User: The target is a bacterial cyclophilin-like domain-containing protein.

Target sequence: MQITVSTNGVSIAYELNDSTASKELYAQLPMTIEVEDYGGLEKIFYPPNKLATSDTPLVKKANVGTLAYYAPWGDVVMFYKGFGSASGLYELGHAVSGADQITSLSGTIQIEKSGD

Starting minibinder: VKARLSPAERRRAMAAHGLEILRDYRNGKAEDFANDAAYFKLRVEADADLARNAFFQALLEEMERLL

This is the structural model for those sequences.
């Protein structure tokens, strides 16, 4: 499963893993949604429906381009700096292109199934 | 279908999560408490509603004490 995150000349492609959380995110696409910068490490957005994490791996080491889900708040996390692991932080996938553009995401973004 | 959590719902979820982090540490189940605490602090301090809340400040202080 591959998704594209885009706004005004910025485009990031993510490869999703096979987890329940990733499948539930994929099923909610397309979406037009606000992105927020958080803590100088990440851009986040809130999918309209929470993701189930029952068979979803925890992030072992967050890197530039890691796509994760923070279950306590129900937001998807797009890392643009490395961090590590954290309680409640589940791995959804990783960037396959455009990871250097994640910091440029702002305002309203489009999230689509790739090939749409 | 629900958009995102209300401020009160976010406060309750983060309170439960912060207490869970501390409980796991006290029970010897935290693989990397320093990282758990650092990420929790990042989330609390970047949210104005949580950052000014005395309960969350107390949770952050307790995590700092245990480091």

Model: Every structure and binding outcome here comes from a prediction of the interface, with nothing measured.

User: What do Ala13→Lys in the binder's first helix and Phe40→Leu in its second do?

Model: Predicted binding is about unchanged, so the parent sequence stays. Ala13 only grazes target Pro72, while Lys13 rests against Pro72 and Trp73 but approaches the target's positive Lys50, so packing and repulsion may cancel. Leu40 gives up only a marginal contact with target Tyr70.

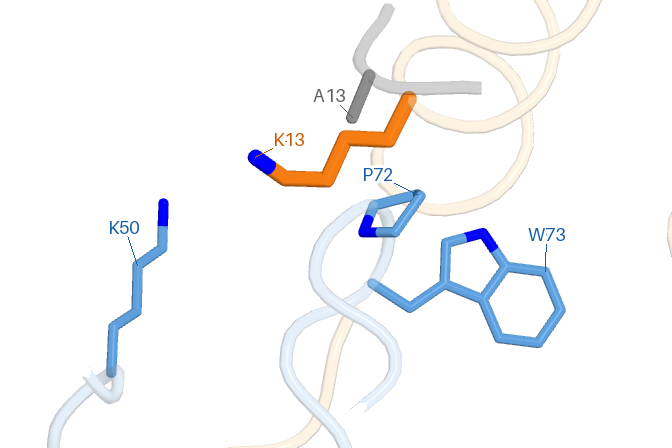
Ala13→Lys, with the old side chain gray, the new one orange, and target Lys50, Pro72 and Trp73 blue. Here and below, any dashes link polar atoms that lie close in one sampled model; the text goes by what most predictions agree on, which may be fewer bonds.

User: What about Tyr39→Asn in helix 2?

Model: It is computed to be strongly unfavorable and is not kept. Tyr39 hydrogen-bonds to target Glu42 and nestles among Tyr70, Phe83, Ala86 and Leu89. With asparagine, the binder cannot be placed reliably, probably because a small amide cannot fill the ring's space.

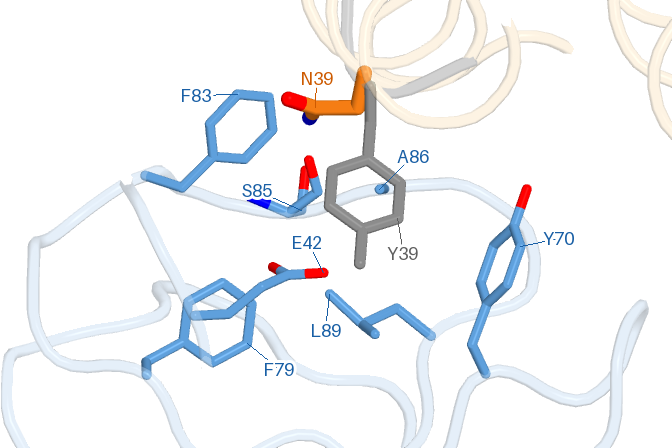
Tyr39→Asn laid onto the parent's pose, among target Glu42, Tyr70, Phe83 and Leu89.

User: And Ala46→Gly, at the end of helix 2?

Model: This is predicted to boost binding, and Gly46 enters the parent sequence. Removing the methyl group reduces contact with target Tyr38, which does not explain a gain. The binder may settle differently, since its Arg10 now hydrogen-bonds to target Tyr46 and its Ala38 meets target Phe83.

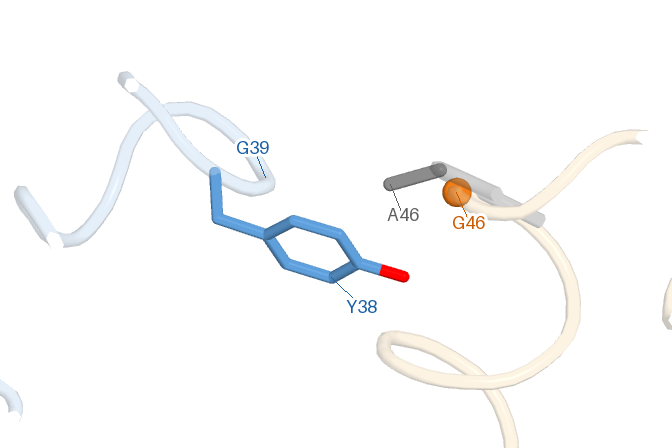
Ala46→Gly beside target Tyr38 and Gly39.

User: How does Leu42→Arg in helix 2 fare?

Model: The predicted effect is negative, so Leu42 stays. Leucine lies against target Tyr38, Gly39 and Leu41. Arginine keeps the Leu41 contact and hydrogen-bonds to the Gly39 backbone, which apparently fails to repay the lost packing against Tyr38.

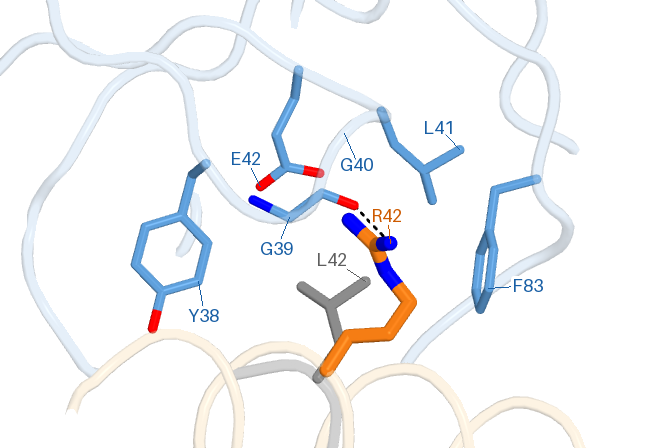
Leu42→Arg near target Tyr38, Gly39 and Leu41.

User: What happens with Met14→Gln in helix 1 and Arg43→Asp in helix 2?

Model: The variant is less likely to bind, by the model, and is dropped. Gln14 hydrogen-bonds to target Trp73 but loses methionine's contact with Tyr70. Asp43 bonds to target Tyr70 but forfeits arginine's salt bridges to Glu42 and Asp75. Either substitution could be responsible.

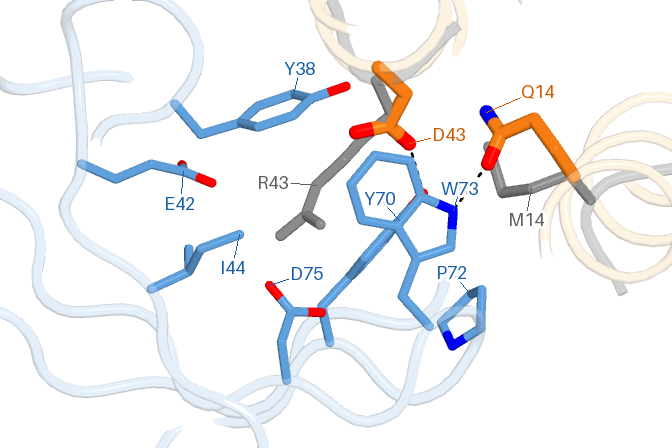
Met14→Gln and Arg43→Asp with target Glu42, Tyr70, Trp73 and Asp75.

User: And Leu42→Met together with Arg43→Lys?

Model: The predicted effect is neutral, leaving the parent sequence as it is. Met42 touches the same target residues as leucine, and Lys43 preserves both salt bridges and the contacts with target Tyr38, Tyr70 and Trp73. Similar chemistry seems to do the same job.

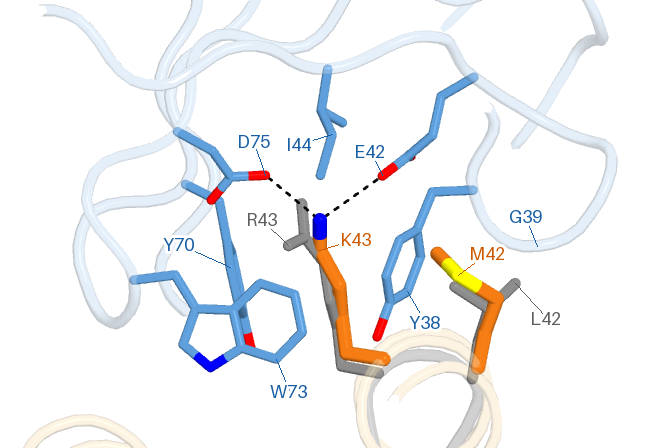
Leu42→Met and Arg43→Lys with target Tyr38, Glu42 and Asp75.

User: What if Arg43→Lys comes with Tyr39→Lys?

Model: That pair is predicted to diminish binding and is set aside. Lys39 forms a salt bridge with target Glu42 but no longer reaches Leu89. Since Lys43 keeps its contacts and is tolerated in the previous variant, losing the ring at binder position 39 is the likelier cause.

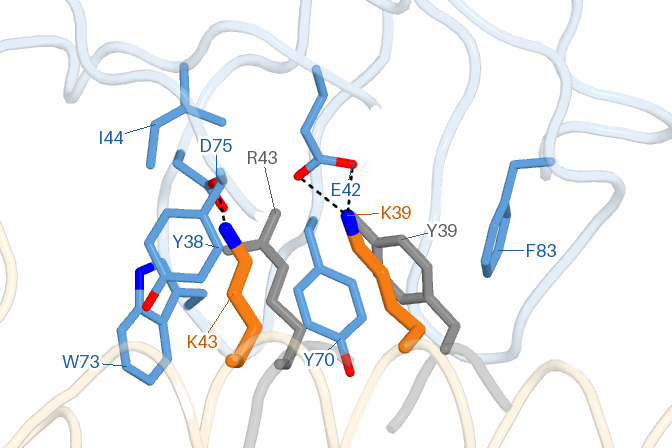
Tyr39→Lys and Arg43→Lys with target Glu42, Tyr70, Asp75 and Phe83.

User: What does Arg4→Trp do in the binder's opening loop?

Model: It is computed to be unfavorable, so Arg4 remains. Both side chains lean on target Tyr46, leaving no clear explanation in the contacts. Charge may matter, since Arg4 pairs with target Glu36 in the starting design, though not in this parent.

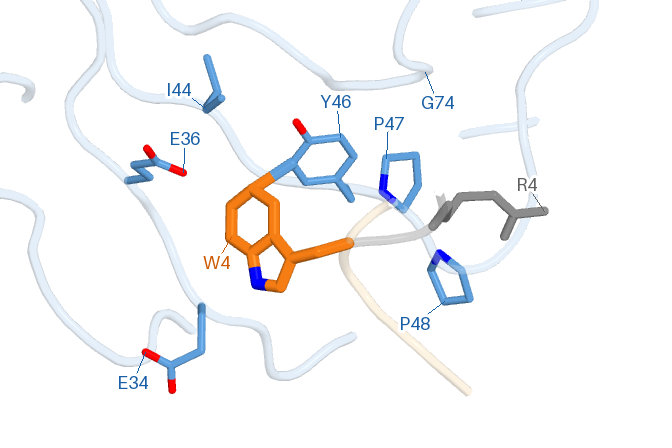
Arg4→Trp near target Glu36 and Tyr46.

User: How about Lys2→His in that loop, with Asn35→Ser in helix 2?

Model: The predicted effect is positive, and both join the parent sequence. Asn35 only skims the target's Phe83 to Ser85 stretch, whereas binder Ser35 hydrogen-bonds to the Ser85 backbone. Binder position 2 has no stable contact either way, so the serine is the more plausible contributor, though it is not tested alone.

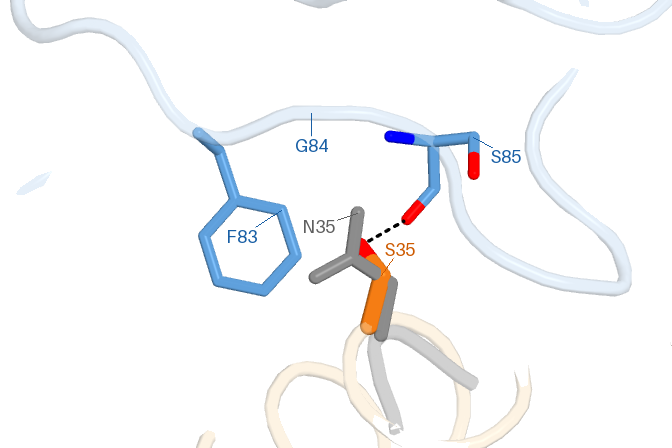
Asn35→Ser beside target Phe83, Gly84 and Ser85.

User: And His17→Ser in helix 1?

Model: The variant is far less likely to bind, by the model, and His17 stays. Histidine sits against target Pro72 and Ser87 and hydrogen-bonds to the Ser87 backbone. Serine appears too short to span those loops, only brushing target Tyr70 and Pro72.

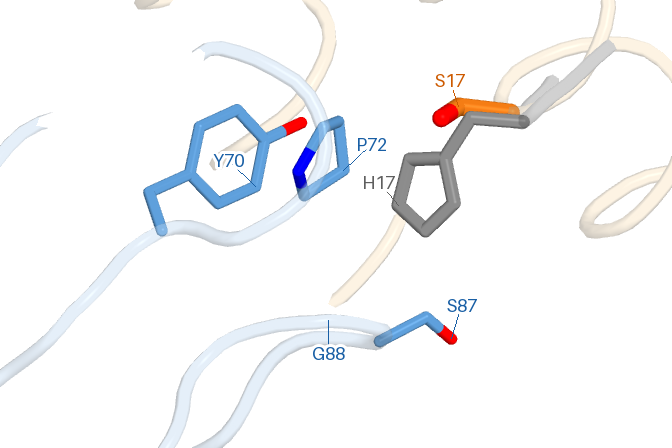
His17→Ser with target Tyr70, Pro72 and Ser87.

User: What comes of Arg4→Ile?

Model: It is predicted to diminish binding and is not carried forward. In this parent, Arg4 forms a salt bridge with target Glu36 and lies along Tyr46. The shorter, uncharged isoleucine loses the bridge and most of that packing, suggesting that both reach and charge count.

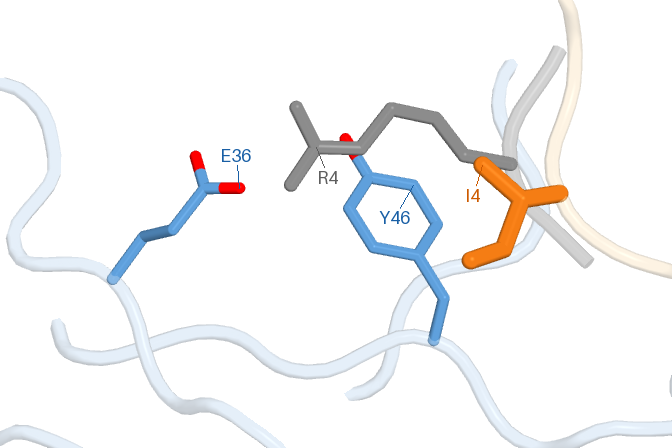
Arg4→Ile beside target Glu36 and Tyr46.

User: What about Ala3→Leu in the opening loop and Asp36→Glu in helix 2?

Model: The predicted effect is strongly negative, so neither is kept. Leu3 touches target Pro48 just as alanine does. Glu36 loses aspartate's hydrogen bond to the target's Ser87 backbone and meets Gly88 instead, while binder His17 also loses hold of Ser87. The extra methylene may disturb the fit along this loop.

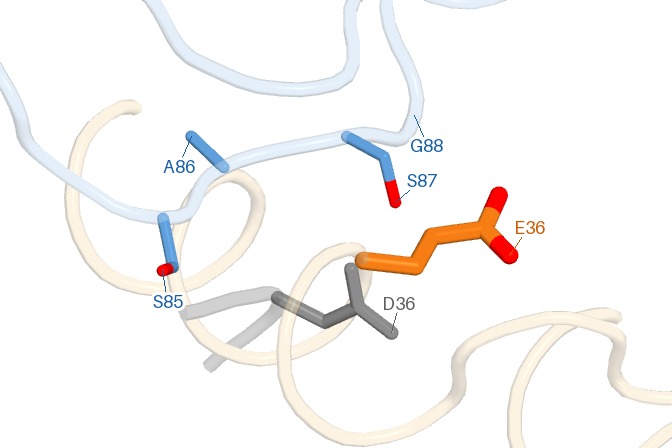
Asp36→Glu near target Ala86, Ser87 and Gly88.

User: And Glu31→Gln, in the loop before helix 2, with Arg43→Glu?

Model: This variant is computed to be unfavorable, and the parent sequence stands. Binder position 31 makes no lasting contact in either form. Glu43 still touches the target's aromatic rings, but it loses both salt bridges and puts a negative charge near target Glu42, the probable cost.

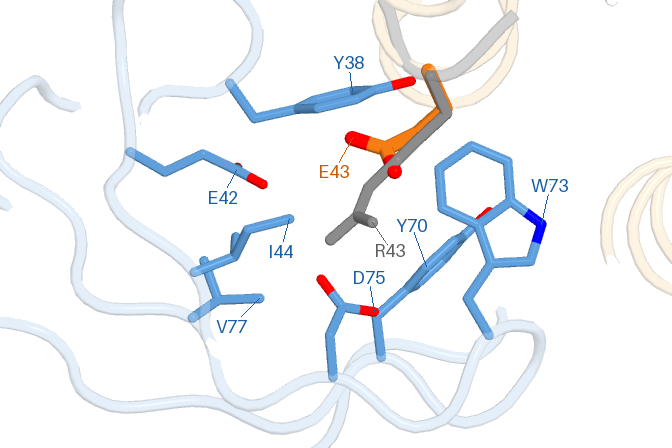
Arg43→Glu with target Tyr38, Glu42, Trp73 and Asp75.

User: How do Leu42→His and Arg43→Tyr fare together?

Model: They are predicted to boost binding, and both enter the parent sequence. His42 retains leucine's contacts and adds a hydrogen bond to target Glu42. Tyr43 sits among target Tyr38, Tyr70 and Trp73, replacing the salt bridges with hydrogen bonds to Glu42 and Asp75. Polar rings seem to suit this aromatic, acidic patch, although the credit cannot be divided.

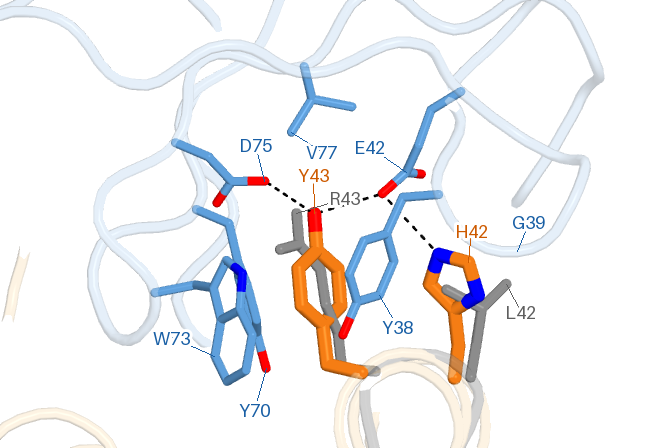
Leu42→His and Arg43→Tyr among target Tyr38, Glu42, Tyr70, Trp73 and Asp75.

User: What does Tyr43→Asp do from there?

Model: It is computed to be highly unfavorable, so Tyr43 is retained. Aspartate gains a hydrogen bond to target Tyr70 but loses those to Glu42 and Asp75, along with packing against Tyr38. A short acid probably both underfills the site and repels its carboxylates.

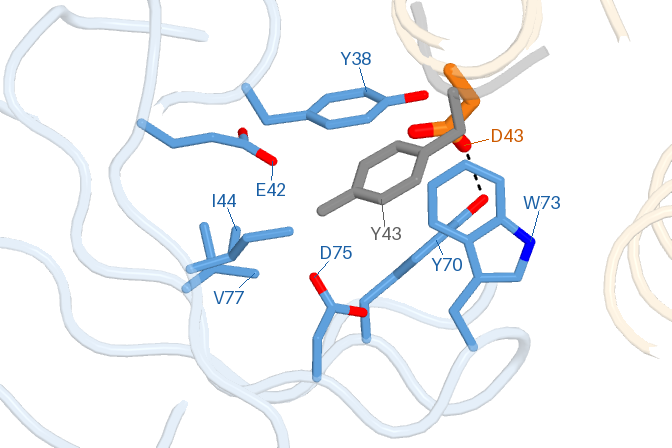
Tyr43→Asp with target Tyr38, Glu42, Tyr70 and Asp75.

User: And Ala3→Ile with His17→Thr?

Model: The pair is predicted to diminish binding sharply and is discarded. Binder position 3 makes only glancing contacts before and after. Thr17 loses histidine's hydrogen bonds to target Tyr70 and the Ser87 backbone, which echoes the serine variant and points to position 17.

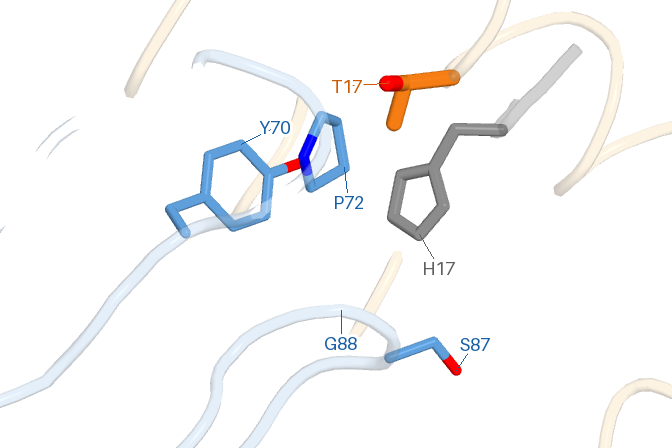
His17→Thr near target Tyr70, Pro72 and Ser87.

User: What about Val1→Gln and Arg4→Lys in the opening loop?

Model: The variant is more likely to bind, by the model, and becomes the parent sequence. Lys4 keeps the contact with target Tyr46 and makes a Glu36 salt bridge that arginine forms only in some parents. Gln1 merely grazes target Pro48 and Asn49, so the bridge may be the reason, though neither substitution is isolated.

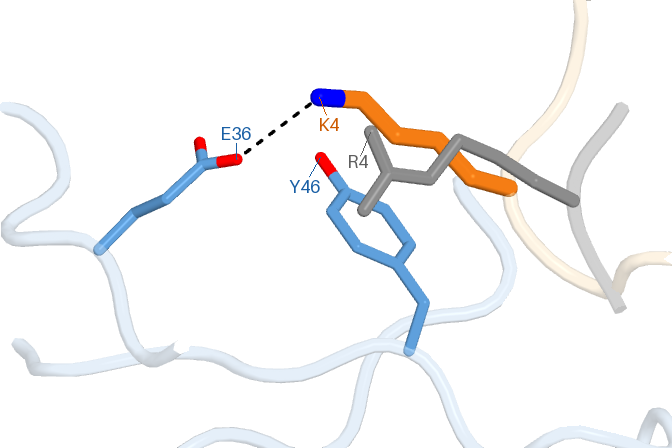
Arg4→Lys beside target Glu36 and Tyr46.

User: What happens with Asp36→Phe and Ala38→Gly in helix 2?

Model: The predicted effect is negative, and neither is adopted. Phe36 spreads over target Ser85, Ala86 and Ser87 but cannot make aspartate's hydrogen bond to the Ser87 backbone. Gly38 loses most of alanine's contact with target Phe83. Both losses may contribute.

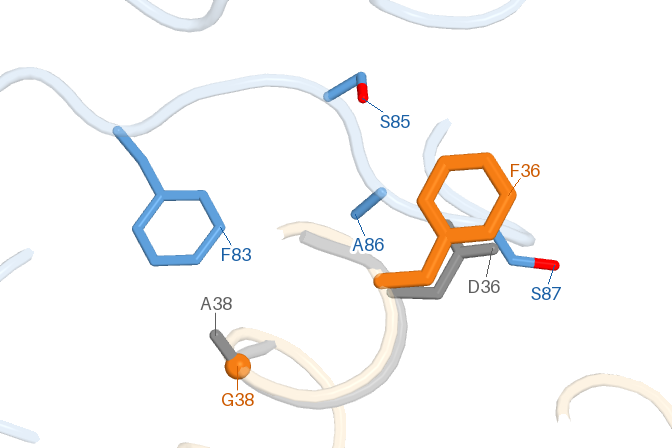
Asp36→Phe and Ala38→Gly with target Phe83, Ser85, Ala86 and Ser87.

User: Which design is best overall?

Model: The current parent sequence, which is far more likely to bind than the start, by the model, and has a confidently predicted interface. It carries Val1→Gln, Lys2→His, Arg4→Lys, Asn35→Ser, Leu42→His, Arg43→Tyr and Ala46→Gly.

Final sequence: QHAKLSPAERRRAMAAHGLEILRDYRNGKAEDFASDAAYFKHYVEGDADLARNAFFQALLEEMERLL

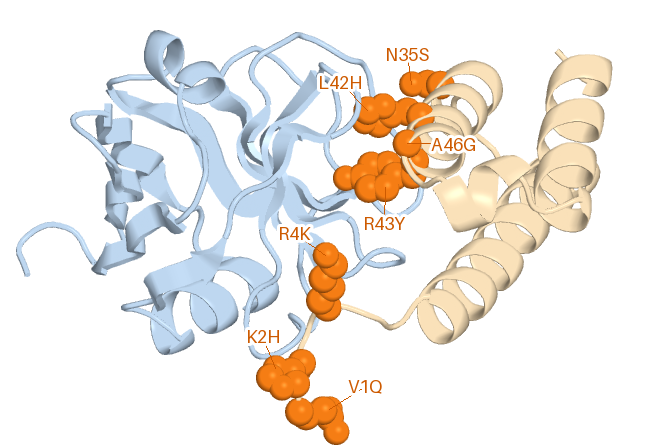
The final complex, with the target pale blue, the binder pale orange, and side chains that differ from the start as orange spheres.

User: What does this target want from a binder?

Model: The predictions favor rings that both pack and hydrogen-bond. Binder Tyr39 fills the space by target Tyr70, Phe83 and Leu89 while bonding to Glu42. Binder His42 and Tyr43 together serve the aromatic, acidic patch around target Tyr38, Glu42, Trp73 and Asp75, where arginine or lysine at position 43 is also workable. Binder Arg10, Met14, Asp47 and Leu50 add packing around target Trp73.

Along the target's Ser85 to Ser87 loop, they favor side chains of suitable length to bond to the backbone: binder His17, Ser35 and Asp36. They also prefer a long, positive residue at binder position 4, facing target Glu36, and glycine at position 46.

On the binder, they disfavor acids at 43, asparagine or lysine at 39, short side chains at 17, arginine at 42 and hydrophobic residues at 4. Larger residues at 36 also look costly, though that evidence comes only from paired substitutions.